The target was MID1sc10.

Target sequence: GSGSPLAQQIKNTLTFIGQANAAGRMDEVRTLQQNLHPLWAEYFQQTEGSGGSPLAQQIQYGHVLIHQARAAGRMDEVRRLSENTLQLMKEYFQQSD

Starting minibinder: MSDKEKEKKFKELKKKYSKLAKELFKAMEELEEGKNKKEVKKKMKKLLLEMVDILNEMIKVGPVNPDDSDYLYDGVYYLIYMAIELSILEN

Structure prediction before any mutation:
Amino acid sequence: GSGSPLAQQIKNTLTFIGQANAAGRMDEVRTLQQNLHPLWAEYFQQTEGSGGSPLAQQIQYGHVLIHQARAAGRMDEVRRLSENTLQLMKEYFQQSD
Amino acid sequence: MSDKEKEKKFKELKKKYSKLAKELFKAMEELEEGKNKKEVKKKMKKLLLEMVDILNEMIKVGPVNPDDSDYLYDGVYYLIYMAIELSILEN
């Protein structure tokens, strides 16, 4: 159910990230997001066949690609992938329900 | 645009992003309380759309130092997490 230890750990981390983001403490946001990455990856592997809309899955794939390009220092790709993923998020947030 | 002008513009955009992030966090707390969920989700999506616009402006300006770059792309990560979280909550 919704109370799995992994899901709760992700939810707690997202709350801390949101609080730090709201306060402008971006070093804390970065640290918390580094902690979140492996949890997030594990969660989506476990829920791959049952989670999210197709658009949300495309957005998550964008996350993987951005993270890989960023780790490789390919900043032109990071910019391009981020622009594409932000557009997908605009479409997602504009949808009703 | 000079690097100094870019840094000044980034500082202005960071202030706008931070204000929206504060409003978003308050909406997240309202959602957890469970009242008016449909209205709160609509408010969250509107705030997230504004935050997308701010991050796109940051991309257009172009970060000139590592701190501004990290701010921008960590912000993109955060909006991704929010989009996915909203997708899960709606289902």
């Amino acid at each position: 159910g919704s109370g799995s230890p992994l899901a709760q750990q992700i939810k707690n981390t997202l709350t801390f990230i949101g609080q730090a983001n709201a306060a402008g403490r971006m070093d804390e946001v970065r640290t918390l997001q580094q902690n979140l990455h492996p949890l997030w990856a594990e969660y989506f592997q476990q829920t791959e066949g049952s989670g999210g809309s197709p658009l949300a899955q495309q957005i998550q794939y964008g996350h993987v690609l951005i993270h890989q390009a960023r780790a490789a220092g390919r900043m032109d790709e990071v910019r391009r992938l981020s622009e594409n993923t932000l557009q997908l998020m605009k479409e997602y947030f504009q949808q009703s329900d | 645009m000079s690097d100094k002008e870019k840094e000044k513009k980034f500082k202005e955009l960071k202030k706008k992003y931070s204000k929206l992030a504060k409003e978003l966090f308050k909406a997240m707390e309202e959602l957890e309380e469970g009242k008016n969920k449909k209205e709160v989700k609509k408010k969250m999506k509107k705030l997230l759309l504004e935050m997308v616009d701010i991050l796109n402006e940051m991309i257009k300006v172009g970060p000139v130092n590592p701190d501004d770059s990290d701010y921008l792309y960590d912000g993109v990560y955060y909006l991704i997490y929010m989009a996915i979280e909203l997708s899960i909550l709606e289902n």

Every structure and outcome here was predicted, and none was measured.

The first trial was Y81N, in the binder's third helix, where the tyrosine lay against target L14, Q33, L36, W40 and H63. Affinity was expected to stay about the same, so the starting design remained the incumbent. Asparagine still touched L14 and L36 and hydrogen-bonded to W40, which may have offset the loss of the ring.

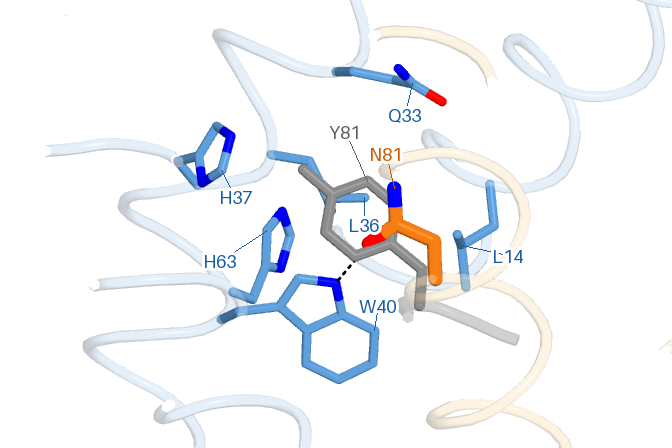
Y81N, with the old side chain in gray, the new one in orange, and target L14, Q33, L36, H37, W40 and H63 in blue. Throughout, dashed lines are the polar contacts of just the one model drawn; only those that persist from model to model count as bonds in the text.

Trial 2 was L49A/E90Y. Binder L49, in helix 2, touched target K90, F93 and Q94, while E90, in the binder's terminal loop, hydrogen-bonded to target Y92. The pair left predicted affinity essentially unchanged and was dropped. Alanine only grazed F93, and tyrosine settled against target K11. Either the old contacts mattered little or the new one compensated.

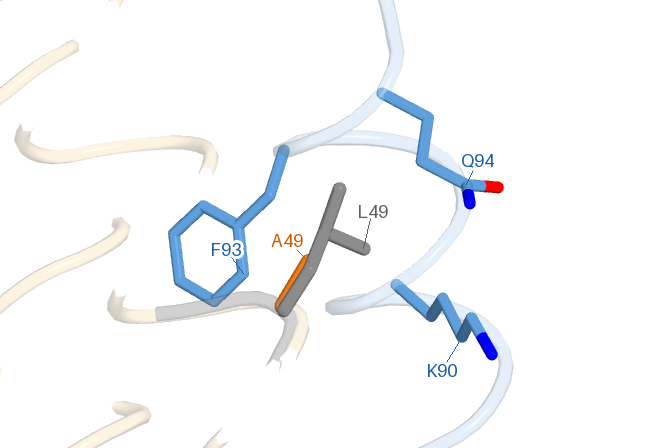
L49A beside target K90, F93 and Q94.

Trial 3, K22R/M51R, changed a helix 1 lysine resting on target A22 and a helix 2 methionine that scarcely reached target N21. It was expected to reduce affinity. Binder R22 kept the A22 contact and R51 hydrogen-bonded to N21, but helix 3 lost some packing against target W40, A56 and L86. An extra polar bond perhaps could not repay that loss.

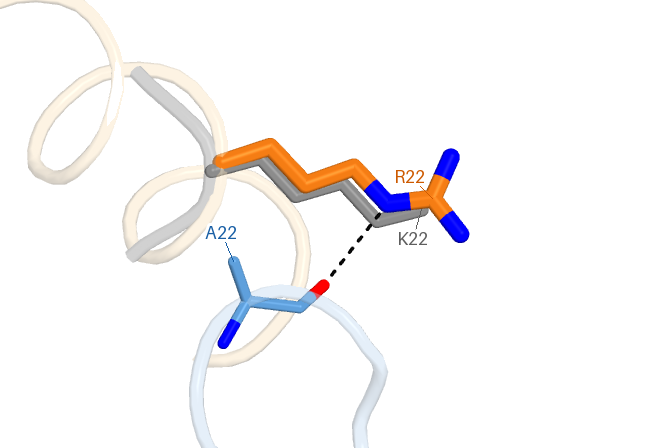
K22R next to target A22.

In trial 4, L79V shortened a helix 3 side chain that leaned on target M89. No real shift in affinity was predicted, and the incumbent stood. Valine still reached M89, suggesting that a smaller hydrophobic residue sufficed.

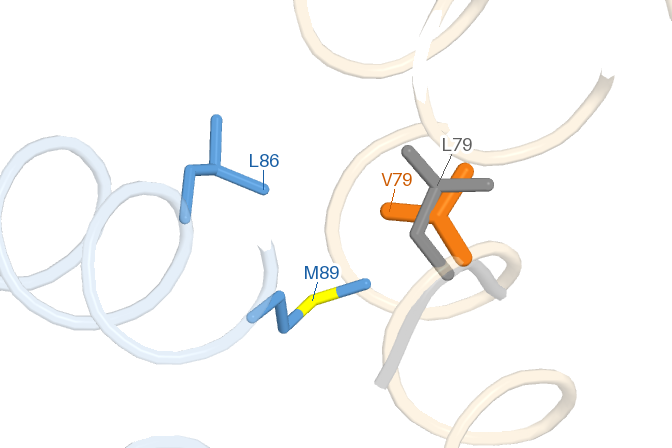
L79V with target L86 and M89.

Trial 5 was I84L, at a helix 3 position surrounded by target W40, F44, A56 and Q60. This change was expected to enhance affinity and was carried forward. Leucine kept all those neighbours except A56, while binder Y78 and M82 gained contact with target L14. Leucine branches farther from the backbone than isoleucine and suits helices better, which may have helped helix 3 settle against the aromatic patch.

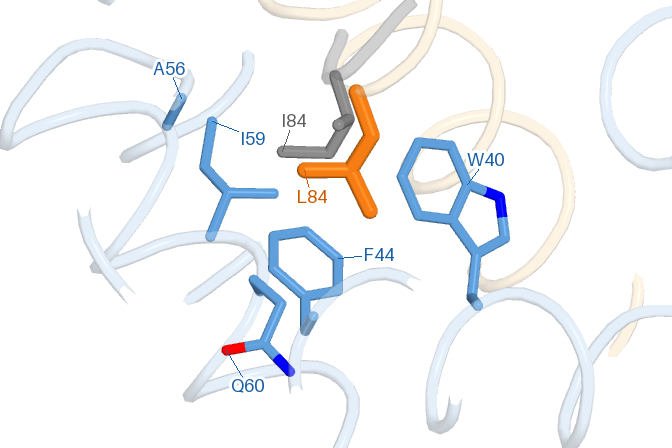
I84L among target W40, F44, A56, I59 and Q60.

Trial 6 applied K22F/D53S to the new incumbent. Binder K22 touched target A22, and D53, in helix 2, formed a salt bridge with target K90. The prediction was for reduced affinity. Phenylalanine merely preserved the A22 contact, and serine found no lasting partner. The lost charge pair was a plausible cause, although neither change was tried alone.

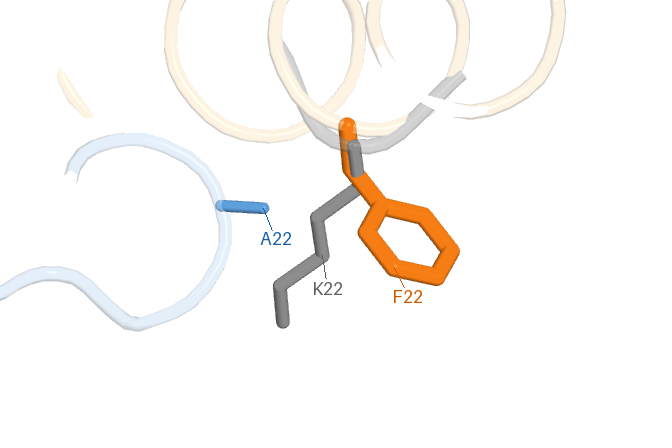
K22F next to target A22.

Trial 7, L48F, enlarged a helix 2 leucine that sat against target F93. It was expected to reduce affinity sharply. The new ring still met F93, but binder V52 lost that contact and binder N56 left target L86. The added bulk probably disturbed how helix 2 lay on the target.

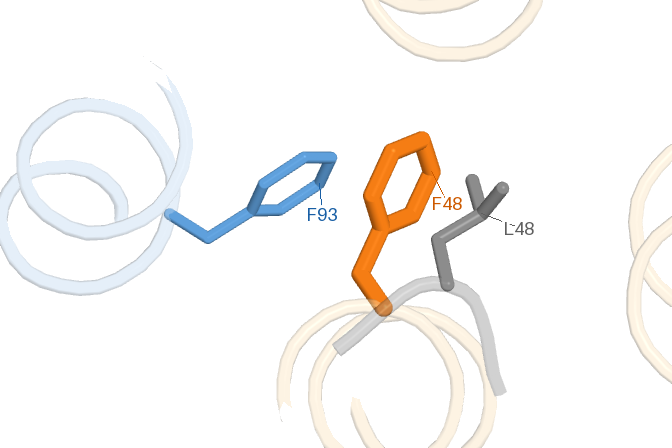
L48F facing target F93.

Trial 8 replaced the same F93-facing leucine with an acid, L48E. A large reduction in affinity was again predicted. Glutamate stayed against F93, while binder Y78 came away from target L14, G18 and N21. A carboxylate is costly to strip of water beside a hydrophobic ring, so the position appeared to need both leucine's size and its nonpolar character.

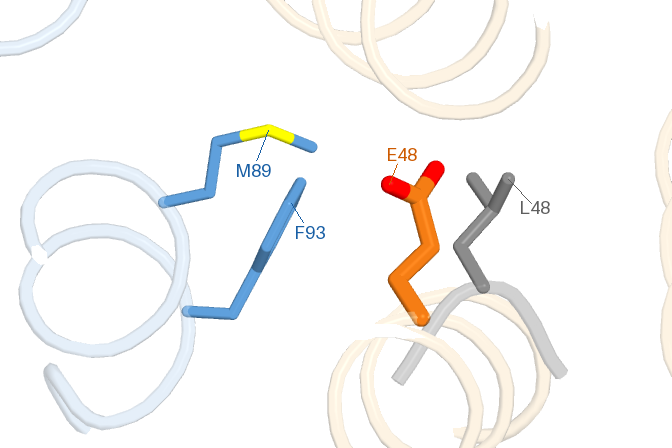
L48E near target M89 and F93.

Trial 9 was Y81I. In the incumbent, this tyrosine touched target L14, Q33, L36 and W40 and hydrogen-bonded to target H63. Expected affinity hardly moved, and tyrosine was retained. Isoleucine made contact with L36, W40 and H63 without the hydrogen bond. Together with Y81N, this suggested that the ring was dispensable despite its many neighbours.

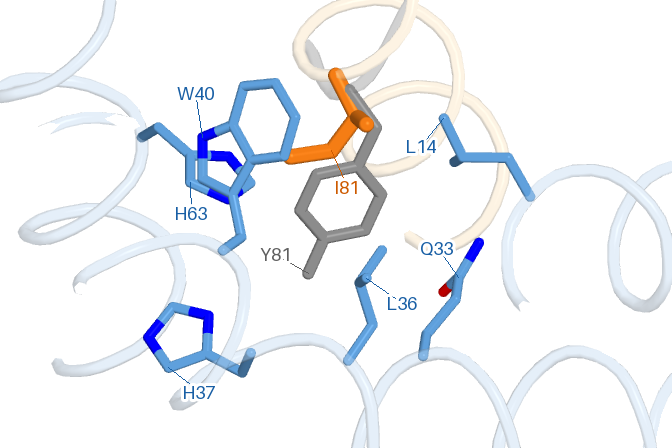
Y81I among target L14, Q33, L36, H37, W40 and H63.

Trial 10, Y77E, changed a helix 3 tyrosine that nestled against target H63, I66 and H67 and hydrogen-bonded to H67. The substitution was expected to reduce affinity. Glutamate hydrogen-bonded to both histidines and formed a salt bridge with target R70, but lost I66. The ring's packing was apparently worth more than these polar links, which must compete with water.

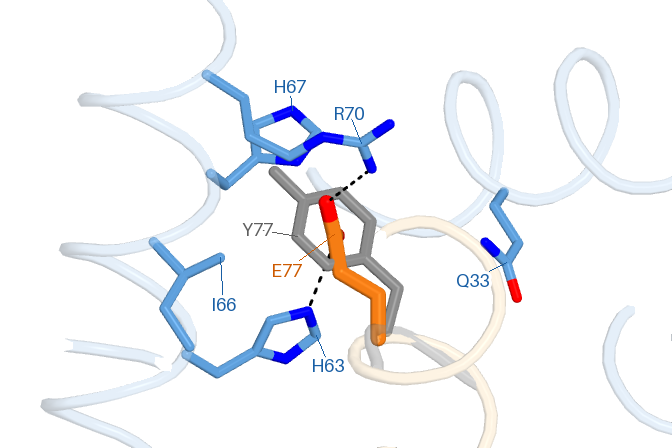
Y77E with target Q33, H63, I66, H67 and R70.

Trial 11 was S87F, near the end of helix 3, where serine touched target Y92 and hydrogen-bonded to it through the binder backbone. Predicted affinity was greatly reduced. Phenylalanine reached target A56, Y92 and F93, but binder V52 lost target F93, and binder I80 lost target M89. The ring may have acted as a wedge, gaining contacts at the expense of existing ones.

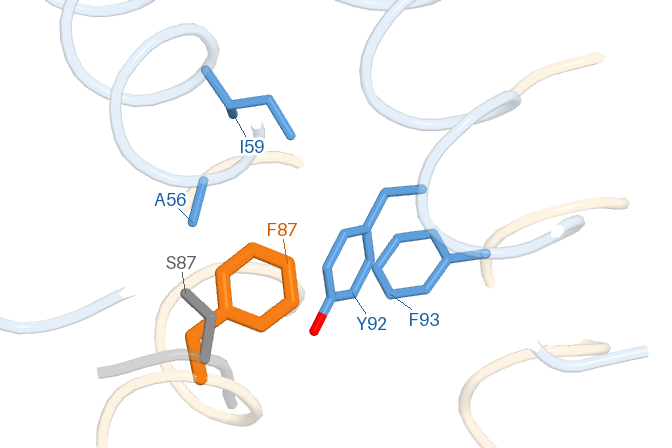
S87F beside target A56, I59, Y92 and F93.

In trial 12, Y78A removed a helix 3 ring that spanned target L14, I17, G18 and N21. This was expected to reduce affinity substantially. Alanine only brushed target Q33, and binder F25 lost its hold on target Q19 and A22. Because G18 has no side chain, it probably left a hollow that a ring could fill and a methyl group could not.

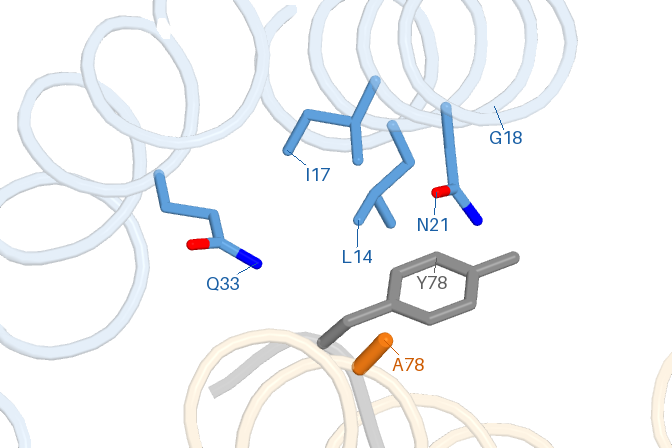
Y78A with target L14, I17, G18, N21 and Q33.

Trial 13 was S69D/Y78F. Binder S69, early in helix 3, had only marginal contact with target M75, and Y78 covered the patch around target G18. The pair was expected to enhance affinity and joined I84L in the incumbent. Aspartate remained at the fringe of M75, while phenylalanine preserved the ring contacts and the backbone hydrogen bond to target Q33. Binder M28, E85 and I88 gained contact with target L14, K11 and W40, respectively. Shedding the hydroxyl may have suited this largely nonpolar patch, and aspartate can stabilize the start of a helix, but the two effects could not be separated.

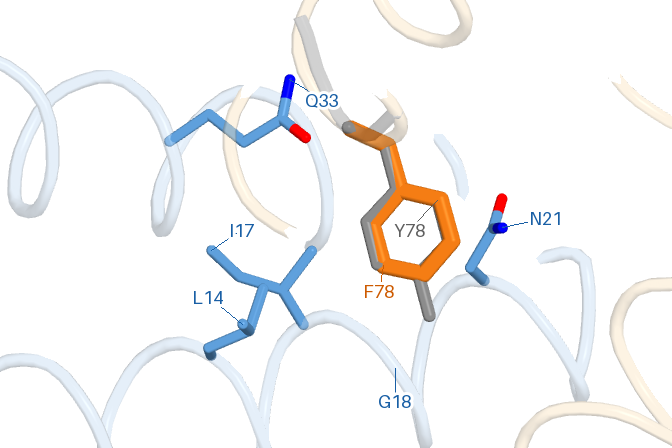
Y78F with target L14, I17, G18, N21 and Q33.

Trial 14, L84I, restored the original residue where leucine now touched target W40, F44, I59 and Q60. A steep reduction in affinity was expected. Isoleucine held only W40 and Q60, and binder Y17 and A21 lost target N21. Leucine was thus preferred in two backgrounds, most likely for its shape, since the two residues are isomers.

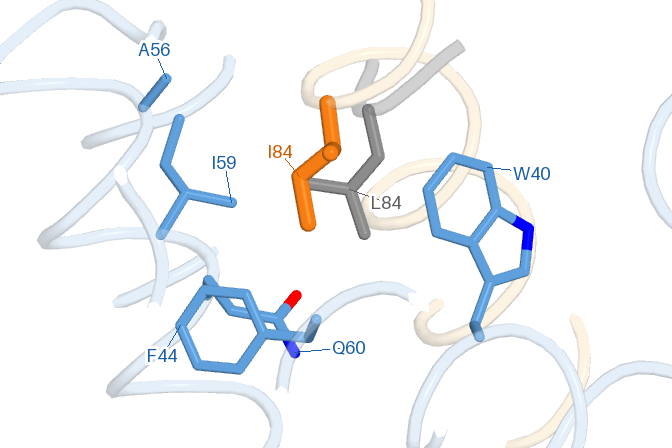
L84I among target W40, F44, A56, I59 and Q60.

Trial 15 was L55W/Y77Q. Binder L55, in helix 2, rested on target L86, and Y77 lay along target H63, I66 and H67. Together the changes were expected to reduce affinity severely. Tryptophan spread across target S82, E83 and L86, while glutamine offered just a hydrogen bond to H63. The result fitted a need for the ring at position 77, though crowding by tryptophan could also have contributed.

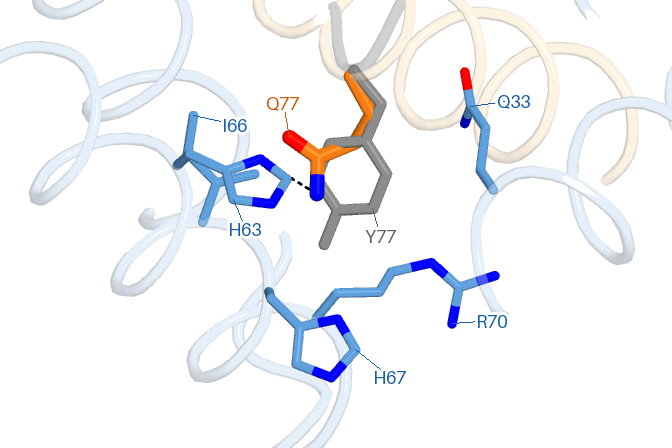
Y77Q with target Q33, H63, I66, H67 and R70.

Trial 16, A83I, enlarged a helix 3 alanine tucked against target M89 and F93. The modelled effect was a major reduction in affinity. Isoleucine added target A56, I59 and Y92 to its neighbours, yet helix 1 lost contacts with target N21 and A22. As with S87F, extra bulk where the chains approached closely seemed to upset the fit elsewhere.

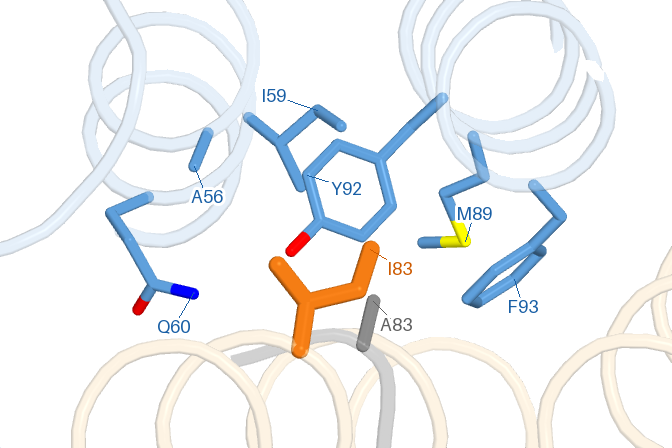
A83I among target A56, I59, Q60, M89, Y92 and F93.

Trial 17 was I59E/L89I. The binder's I59, in helix 2, touched target R79 and E83, and its L89, at the end of helix 3, touched target I10, K11, W40 and Y43. This combination was expected to reduce affinity. Glutamate made only glancing contacts, with no salt bridge to R79, and the new isoleucine lost K11. Thinner packing at either site could have been responsible.

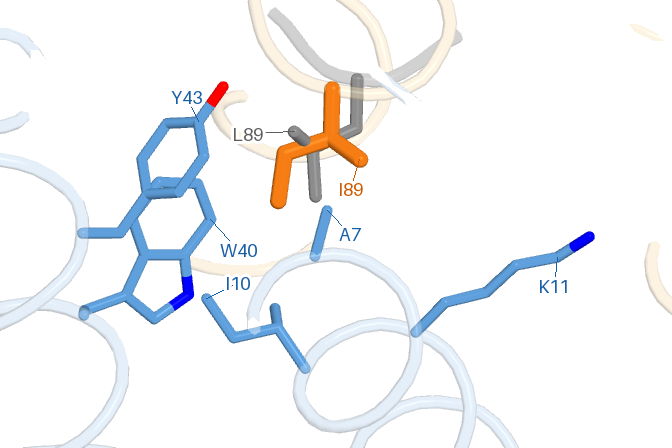
L89I near target A7, I10, K11, W40 and Y43.

Trial 18, F25H/L89M, changed that same leucine along with a helix 1 phenylalanine lying over target G18, Q19 and A22. Reduced affinity was predicted. Histidine kept the ring's neighbours, whereas methionine had no consistent contact with the target. Vacating the site beside target W40 and Y43 may have been costly, as may the more polar ring at binder position 25.

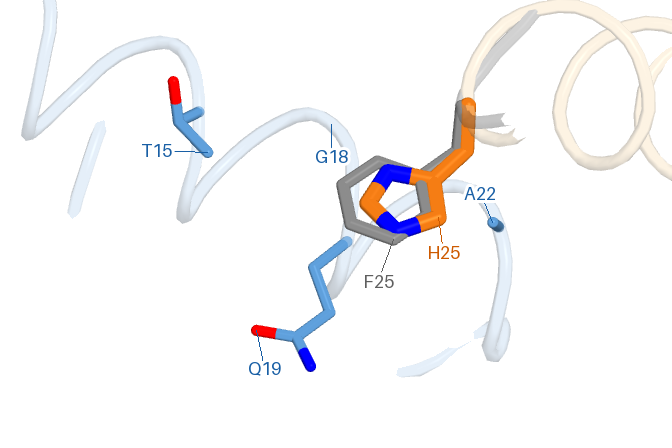
F25H over target T15, G18, Q19 and A22.

Trial 19 was D74N/E90Q. Binder D74, in helix 3, formed salt bridges with target R30 and R70, and binder E90 now paired with target K11. Neutralizing both acids was expected to reduce affinity. The binder shifted on the target: asparagine touched target L36 and hydrogen-bonded to W40 and the Q33 backbone, while glutamine had no stable partner. The charge pairs had probably helped to position the binder, though their separate roles were unresolved.

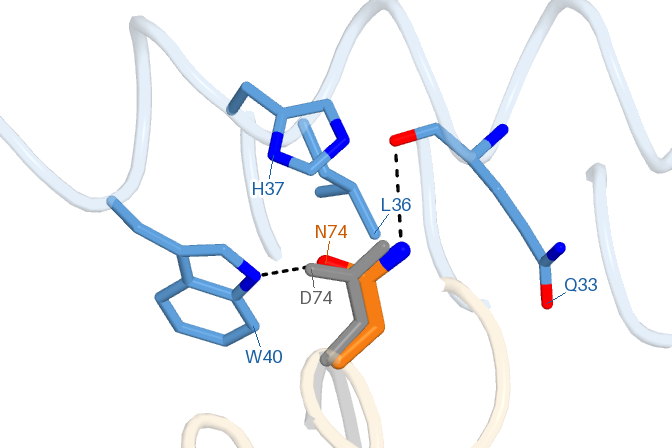
D74N, with the old binder laid onto the new pose, near target Q33, L36, H37 and W40.

The best design was therefore the incumbent from trial 13, S69D/Y78F/I84L. Together, these changes were expected to enhance affinity greatly over the start.

Final sequence: MSDKEKEKKFKELKKKYSKLAKELFKAMEELEEGKNKKEVKKKMKKLLLEMVDILNEMIKVGPVNPDDDDYLYDGVYFLIYMALELSILEN

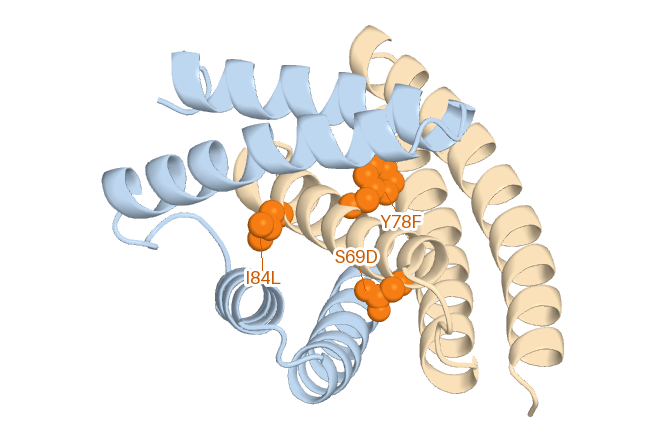
The final complex, with the target in pale blue, the binder in pale orange and the S69D/Y78F/I84L side chains as orange spheres.

Overall, the predictions favored an interface built on binder helix 3, with leucine at 84 against target W40 and F44, tyrosine at 77 against target H63, I66 and H67, and a ring at 78 over target G18, best as phenylalanine alongside binder D69. Binder L48 supported this from helix 2 by fitting against target F93. On the weaker evidence of paired changes, they also favored keeping the binder's hydrophobic F25, I59 and L89, and its acids D53, D74 and E90 opposite the target's lysines and arginines. Binder positions 79 and 81 tolerated the smaller residues tried. The things to avoid in the binder were bulk at 83 or 87, a ring or an acid at 48, isoleucine at 84, and loss of the ring at 77 or 78.